The binder covers a surface made mostly of loops, bordered by strands and a helical stretch, where aromatic side chains and backbone groups lie among charged residues. This surface belongs to a DUF6948 domain-containing protein from a Caulobacteraceae bacterium.

Target sequence: MNGVDYVRADSIVTNRPLGPEVIIRTYSAGVHIGTIISREGREVKLANARRLWSWAGAFTLNAVAAKGVNRKESRISIPIEEITLLEVIEIIPVASGIDLSTTEK

Starting minibinder, 89 residues: GVSEDDVAEFFIELQRRDAGAPDFQMTPNEMRRSFDNGSGDGKGFSRLVRMASSPDYSLDDIRRYLKKLFDDMGDDMINDFLDFIKRKQ

A model of the two together, with the target as the first chain:
């Protein structure tokens, strides 16, 4: 029909938090996992945010992001809807198919 | 030589540095089990300690074994461990 709706729909795609999960290493506030809502400078707002307290099966955070963890020997917190992290050092995209959901009850 | 607890505490501190987290809470038993996960036979950690304590194994043998257990462990991390076991001798 009329093409006006197509142009309007195309313009709204970019602000949704649809990106992959990331691991965030902070300067002094630990390691977090979630989906980026927004970034500004060293501040990152994460959705579905969890703390990664400890992990096994991989040694480095890069390997955690690439290959995952031994979930029985790793501690990932229950999620909160949102957190704003103030001193982000590293943002590490998590590979497709890796399960970093909570291991805590 | 080196004790199992010394080796576990070394790798806990090494992993804490990578995490950058003051609240990193890995225990020696959890670290031991992480190595055992890597070996597949439940004996990865004790074998590493035996190799590090024995004159029959070279530093290259230990390096190769660590890379087998954790293929993501970089040369700097491994060199730090080799320096650590030399200081404990």
């Amino acid at each position: 029909m009329n093409g006006v709706d197509y142009v309007r729909a195309d313009s709204i795609v970019t602000n949704r938090p649809l990106g992959p999960e990331v691991i965030i290493r902070t300067y002094s506030a630990g390691v977090h996992i979630g989906t980026i809502i927004s970034r500004e400078g060293r501040e990152v707002k994460l959705a579905n945010a969890r703390r990664l307290w400890s992990w096994a099966g991989a040694f480095t955070l890069n390997a955690v992001a690439a290959k995952g963890v031994n979930r029985k020997e790793s501690r990932i917190s229950i999620p909160i809807e949102e957190i704003t992290l103030l001193e982000v050092i590293e943002i590490i995209p998590v590979a497709s198919g890796i399960d970093l959901s909570t291991t805590e009850k | 030589g080196v004790s199992e607890d010394d080796v576990a505490e070394f790798f806990i501190e090494l992993q804490r540095r990578d995490a950058g987290a003051p609240d990193f809470q890995m225990t020696p038993n959890e670290m031991r089990r992480s190595f055992d996960n890597g070996s597949g036979d439940g004996k990865g950690f004790s074998r590493l300690v035996r190799m590090a304590s024995s004159p029959d194994y070279s530093l290259d043998d230990i390096r190769r074994y660590l890379k087998k257990l954790f293929d993501d462990m970089g040369d700097d991390m491994i060199n730090d461990f080799l320096d650590f076991i030399k200081r404990k001798q």

Nothing here is measured: all structures and effects on binding are computed predictions.

## Step 1

Problem: Binder Q15 and D72 hydrogen-bond to the target backbone around F59, while G20 grazes target R25 through Y27. What does Q15R+G20A+D72E do?

Solution: The variant is predicted to bind worse, so the starting design stays. It has no reliable modelled placement, leaving no contacts to explain why.

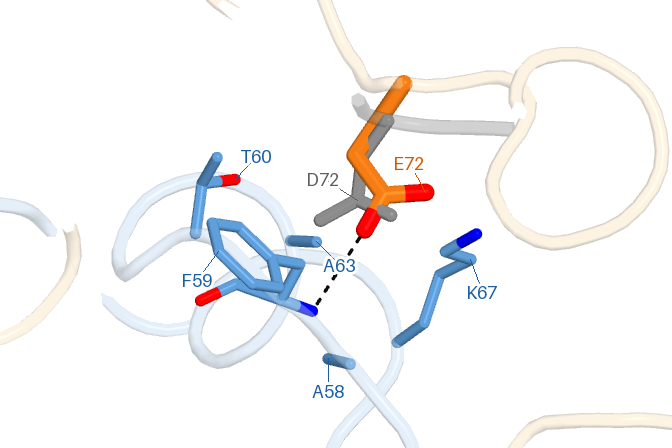
D72E near target F59, T60 and A63, with the old side chain gray, the new one orange and the target blue. Only one of the repeated predictions is pictured each time, with dashes for its possible hydrogen bonds; the text counts only contacts that most of the models share.

## Step 2

Problem: Binder D18, in helix 1 with Q15, touches target T60 and bonds to L61's backbone; binder G38 has no lasting contact. How does Q15K+D18E+G20N+G38A fare?

Solution: It is predicted to bind better, and all four mutations carry forward. K15 bonds to the backbone of target W55 and A58, N20 to that of T26 and Y27, and the longer E18 forms a salt bridge with target R25. These polar links probably help, though no mutation is isolated.

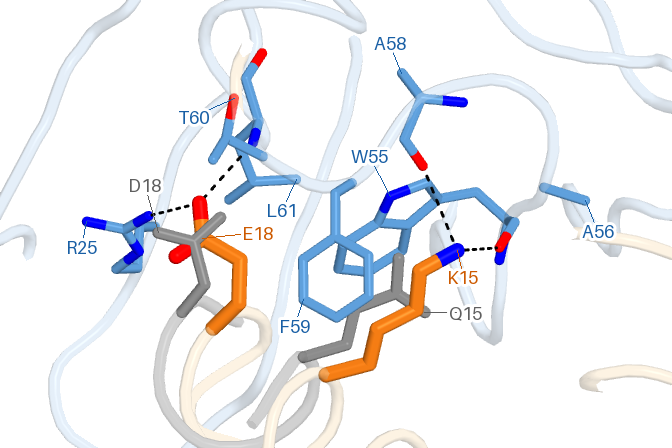
D18E and Q15K beside target R25, W55, F59 and L61.

## Step 3

Problem: Binder E18 links target R25 and L61, and D72 bonds to target F59 and T60. What if E18M+D72Q removes both charges?

Solution: The predicted effect is negative. M18 loses the salt bridge and L61 bond, while Q72 shifts to target N62 and A63. Carboxylates accept hydrogen bonds from backbone NH groups well, which may explain the preference.

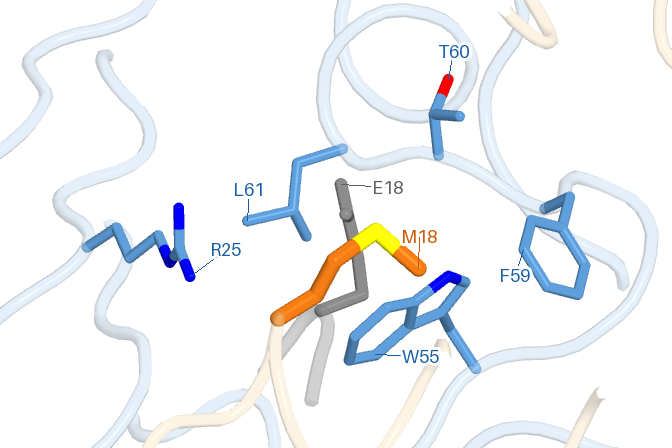
E18M among target R25, W55, T60 and L61.

## Step 4

Problem: Binder D23 and D71 pair with target R51 and K67, N37 brushes target N70, and D72 holds the F59 loop. What follows from D23E+N37F+D71E+D72G?

Solution: This is a poorer predicted binder. E23 keeps its salt bridge and F37 meets target G57 and N70, but E71 and G72 hardly reach the target. Their lost bonds probably outweigh the added packing.

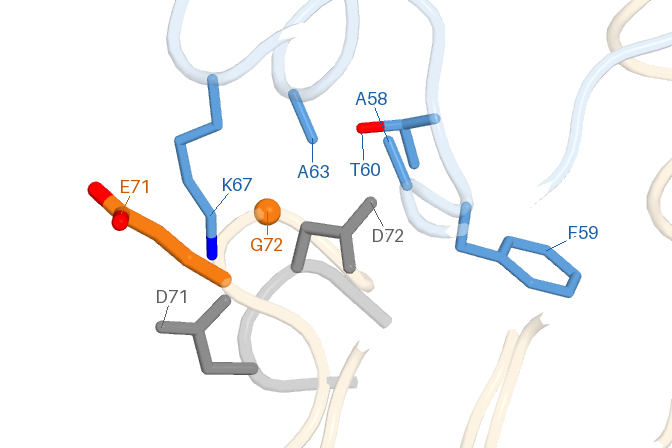
D72G and D71E near target T60, A63 and K67.

## Step 5

Problem: Binder S34, in helix 2, skims target A56 and G57; binder loop residues S39 and G40 have no stable partner. What about S34N+S39A+G40P?

Solution: The set is predicted to stabilize the complex greatly, giving the best design so far. N34 rests against target A56 and bonds to G57's backbone. Binder R17 and Q25 gain backbone bonds to target R25 and W53, although E18's salt bridge goes. Asparagine's reach may help, as may proline stiffening the loop.

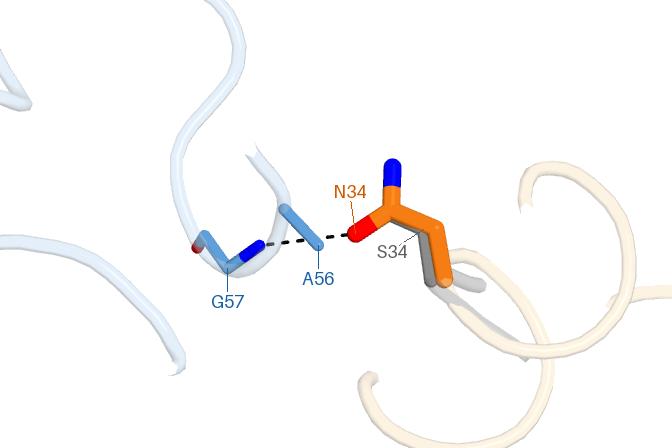
S34N beside target A56 and G57.

## Step 6

Problem: Binder A21 lightly touches target G30 and R51, and D72 still bonds to target F59 and T60. How does A21E+D72N compare?

Solution: It is predicted to bind far worse. E21 pairs with target R51 while D23 loses that pairing, and N72 keeps only contact with target A63. The salt bridge seems merely exchanged, and an amide apparently cannot replace D72's carboxylate.

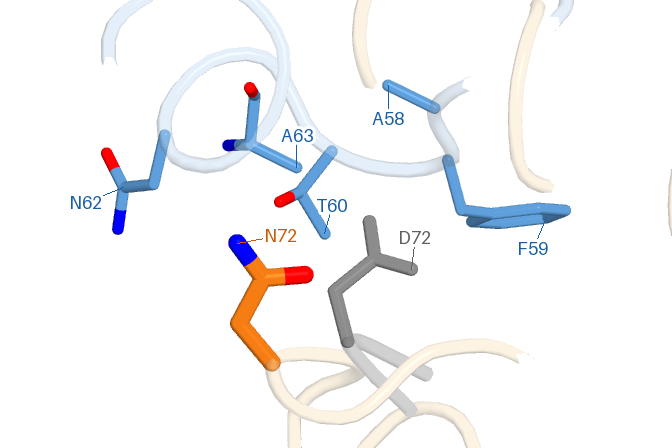
D72N near target F59, T60 and A63.

## Step 7

Problem: Binder D23 pairs with target R51, and N34 engages target A56 and G57. What comes of D23I+N34H?

Solution: The pair is predicted to destabilize the complex. H34 preserves the G57 bond, but nonpolar I23 loses steady contact, making the missing salt bridge the likelier cause.

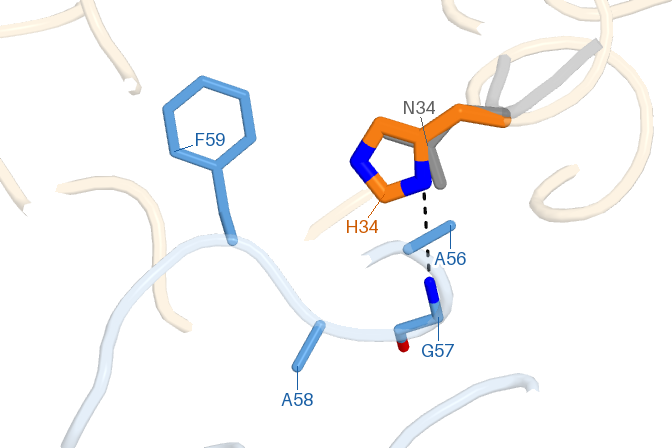
N34H beside target A56 through F59.

## Step 8

Problem: Binder A19 lies against target W55, while D23 and R33 pair with target R51 and E73. Where does A19W+D23E+R33G lead?

Solution: The predicted effect is strongly negative. E23 retains its bridge, G33 loses target E73, and W19 sits on target T60 and L61 as E18 loses packing there against T60. Crowding and the lost charge pair may both contribute.

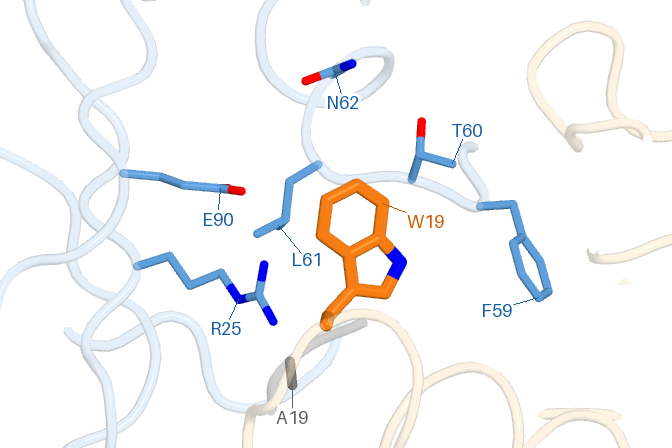
A19W near target T60 and L61, with the old binder laid onto the new pose.

## Step 9

Problem: Binder K15 bonds to the backbone of target W55 and A58, and N34 to that of G57. What does K15R+N34M change?

Solution: The result is a much poorer predicted binder. R15 holds only target W55; M34 touches target A56 and F59 without the G57 bond. Packing apparently does not make up for hydrogen bonds to this loop.

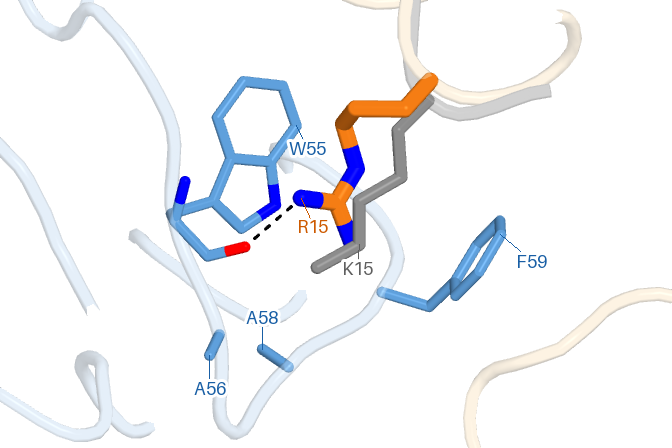
K15R beside target W55, A58 and F59.

## Step 10

Problem: Binder R17 bonds through its backbone to target R25, and M73 leans on target F59. How is R17W+M73W received?

Solution: It is predicted to destabilize the complex severely. W73 still meets F59, but W17 has no lasting contact and binder Q25 lets go of target W53. The bulky rings may shift how the binder sits.

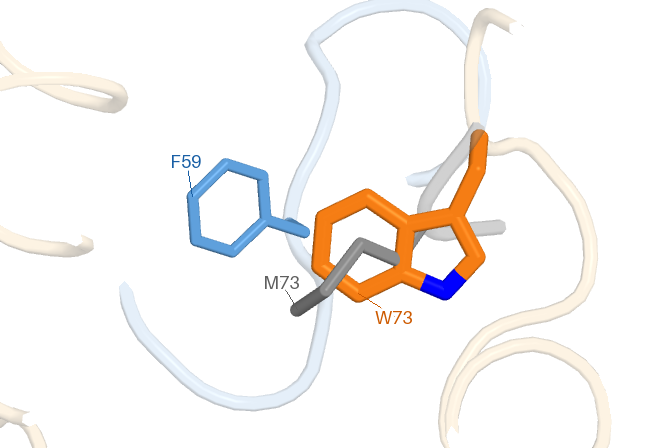
M73W against target F59.

## Step 11

Problem: In the binder's loops, N20 bonds to target T26 and Y27, F24 covers S54 and W55, D71 pairs with K67, and D72 holds F59 and T60. What of N20E+F24W+D71Q+D72M?

Solution: This variant is predicted to bind much worse. No trustworthy arrangement emerges, so blaming lost polar bonds remains a guess.

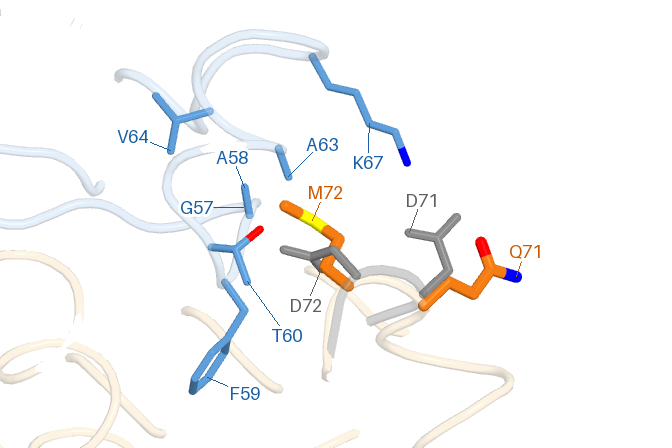
D72M and D71Q near target F59, T60 and K67, with the variant laid onto the earlier design's pose.

## Step 12

Problem: Binder E18 and N20 bond to the target backbone at L61, T26 and Y27; binder F70 and M73 touch target F59. What does E18Y+N20L+F70L+M73Y yield?

Solution: A far poorer predicted binder results. Y73 stays on F59, Y18 only grazes it, and L70 loses it; L20 touches target R25 without hydrogen bonds. More hydrophobic side chains at 18 and 20 probably suit the polar backbone badly.

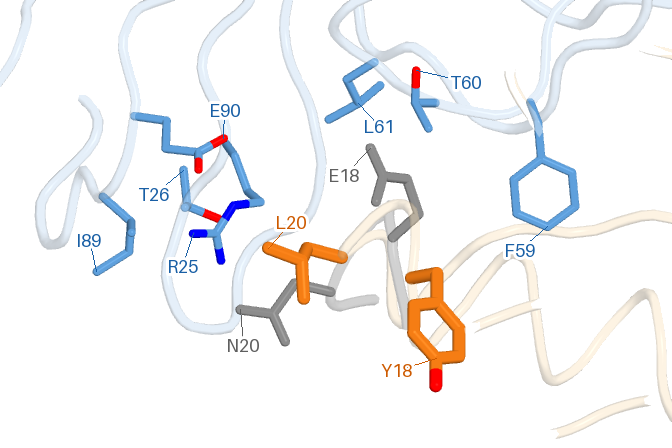
N20L and E18Y near target R25, T26, F59 and L61.

## Step 13

Problem: Neither binder D6 in helix 1 nor L82 in helix 5 steadily contacts the target. Does D6E+L82F matter?

Solution: The predicted effect is positive, and both mutations join the best design so far. Neither new residue makes steady contact, so the interface offers no explanation; an effect on the binder's own fold is possible.

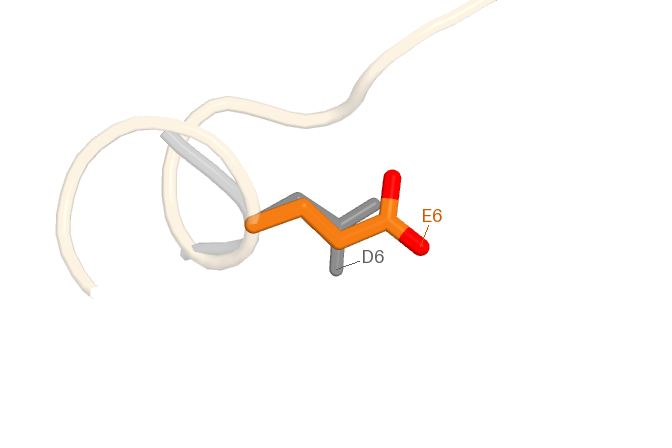
D6E, with no target residue close enough to draw.

## Step 14

Problem: Binder E18 touches target W55, T60 and L61, D23 pairs with target R51, and M77 meets target F59. How does E18Q+D23T+M77Q do?

Solution: It is predicted to bind worse. Q18 keeps its hydrogen bonds with less packing, Q77 still meets F59, and T23 trades the salt bridge for contact with target W53. That trade is a plausible cost.

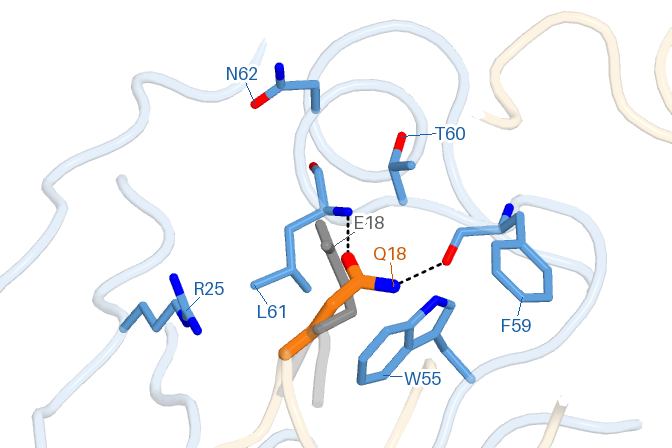
E18Q among target R25, W55, F59 and L61.

## Step 15

Problem: Binder K15 and N34 bond to the target's W55 loop, R33 pairs with target E73, and D80 has no regular contact. What happens with K15F+R33Y+N34F+D80N?

Solution: The predicted effect is sharply negative. The binder's placement is uncertain, but phenylalanine side chains cannot supply the bonds of K15 and N34, a possible reason.

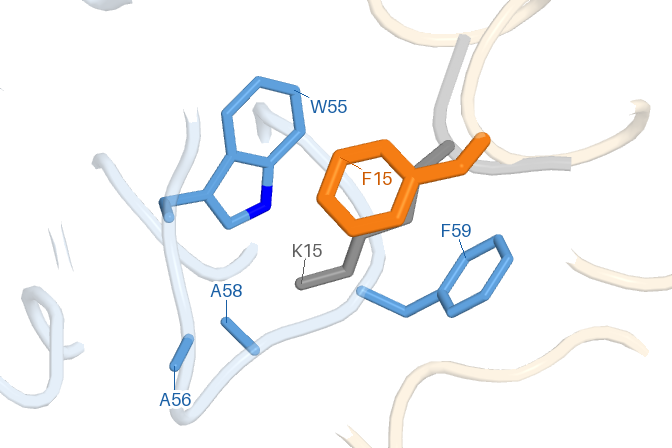
K15F near target W55, A58 and F59.

## Step 16

Problem: Binder A21 and M26 only brush the target, Q25 bonds to target W53, S54 and R75, and R33 pairs with target E73. What does A21I+Q25E+M26R+R33H bring?

Solution: The set is predicted to destabilize the complex greatly. I21 meets target G30 and V31, E25 pairs with R75, and R26 bonds to S54 and E73. These gains apparently cannot offset losing Q25's backbone bonds and R33's salt bridge.

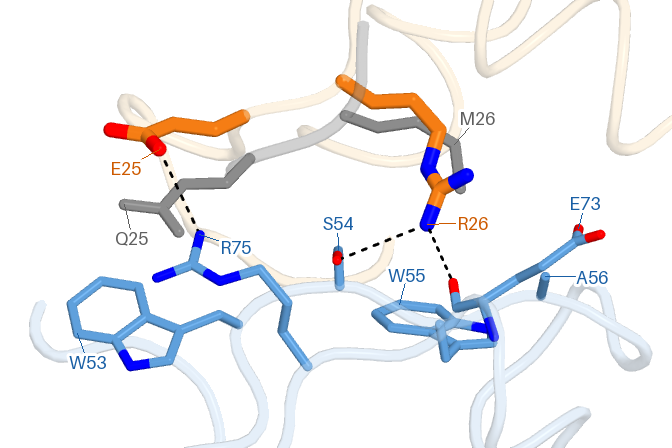
Q25E and M26R near target W53, S54, E73 and R75.

## Step 17

Problem: Binder M26 skims target W55, A56 and R75, R33 pairs with target E73, and M77 rests on target F59. How does M26A+R33E+M77F turn out?

Solution: It is predicted to bind far worse. F77 keeps F59 and A26 grazes R75, but E33 scarcely touches target E73. Replacing an attractive pair with like charges probably contributes.

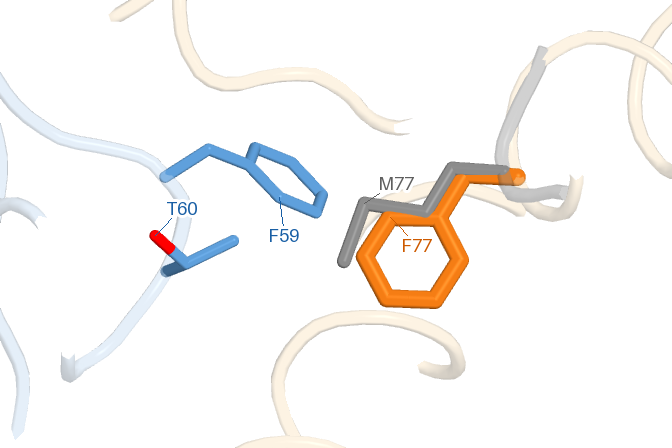
M77F beside target F59 and T60.

## What the predictions favor

The overall best design carries Q15K+D18E+G20N+G38A, S34N+S39A+G40P and D6E+L82F. It is predicted to bind far better than the start, with a confidently modelled interface.

Final sequence: GVSEDEVAEFFIELKRREANAPDFQMTPNEMRRNFDNAAPDGKGFSRLVRMASSPDYSLDDIRRYLKKLFDDMGDDMINDFFDFIKRKQ

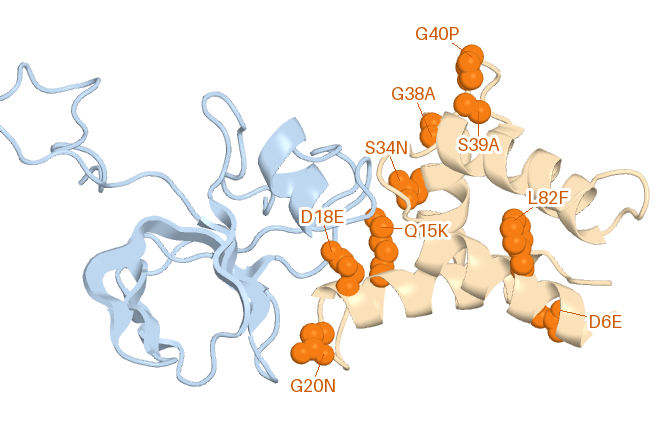
The final complex, with the target pale blue, the binder pale orange and side chains that differ from the start as orange spheres.

The predictions favor a binder that covers the target's aromatic rings and hydrogen-bonds to the backbone around them. Nonpolar F11, L14, F70, M73 and M77 gather on target F59, while small A19 and aromatic F24 meet target W55. Bonds to the target backbone come from lysine at 15, glutamate at 18, asparagines at 20 and 34, aspartate at 72 and the main chain of Q25. Binder acids D23, E30 and D71 complement target R51, R75 and K67, and basic R33 complements target E73.

Because mutations come in groups, each positional preference is an inference. The predictions argue against replacing binder D72 or R33, removing the charge at 23, putting arginine or phenylalanine at 15, and placing large hydrophobic residues at 17 through 20 or at 34.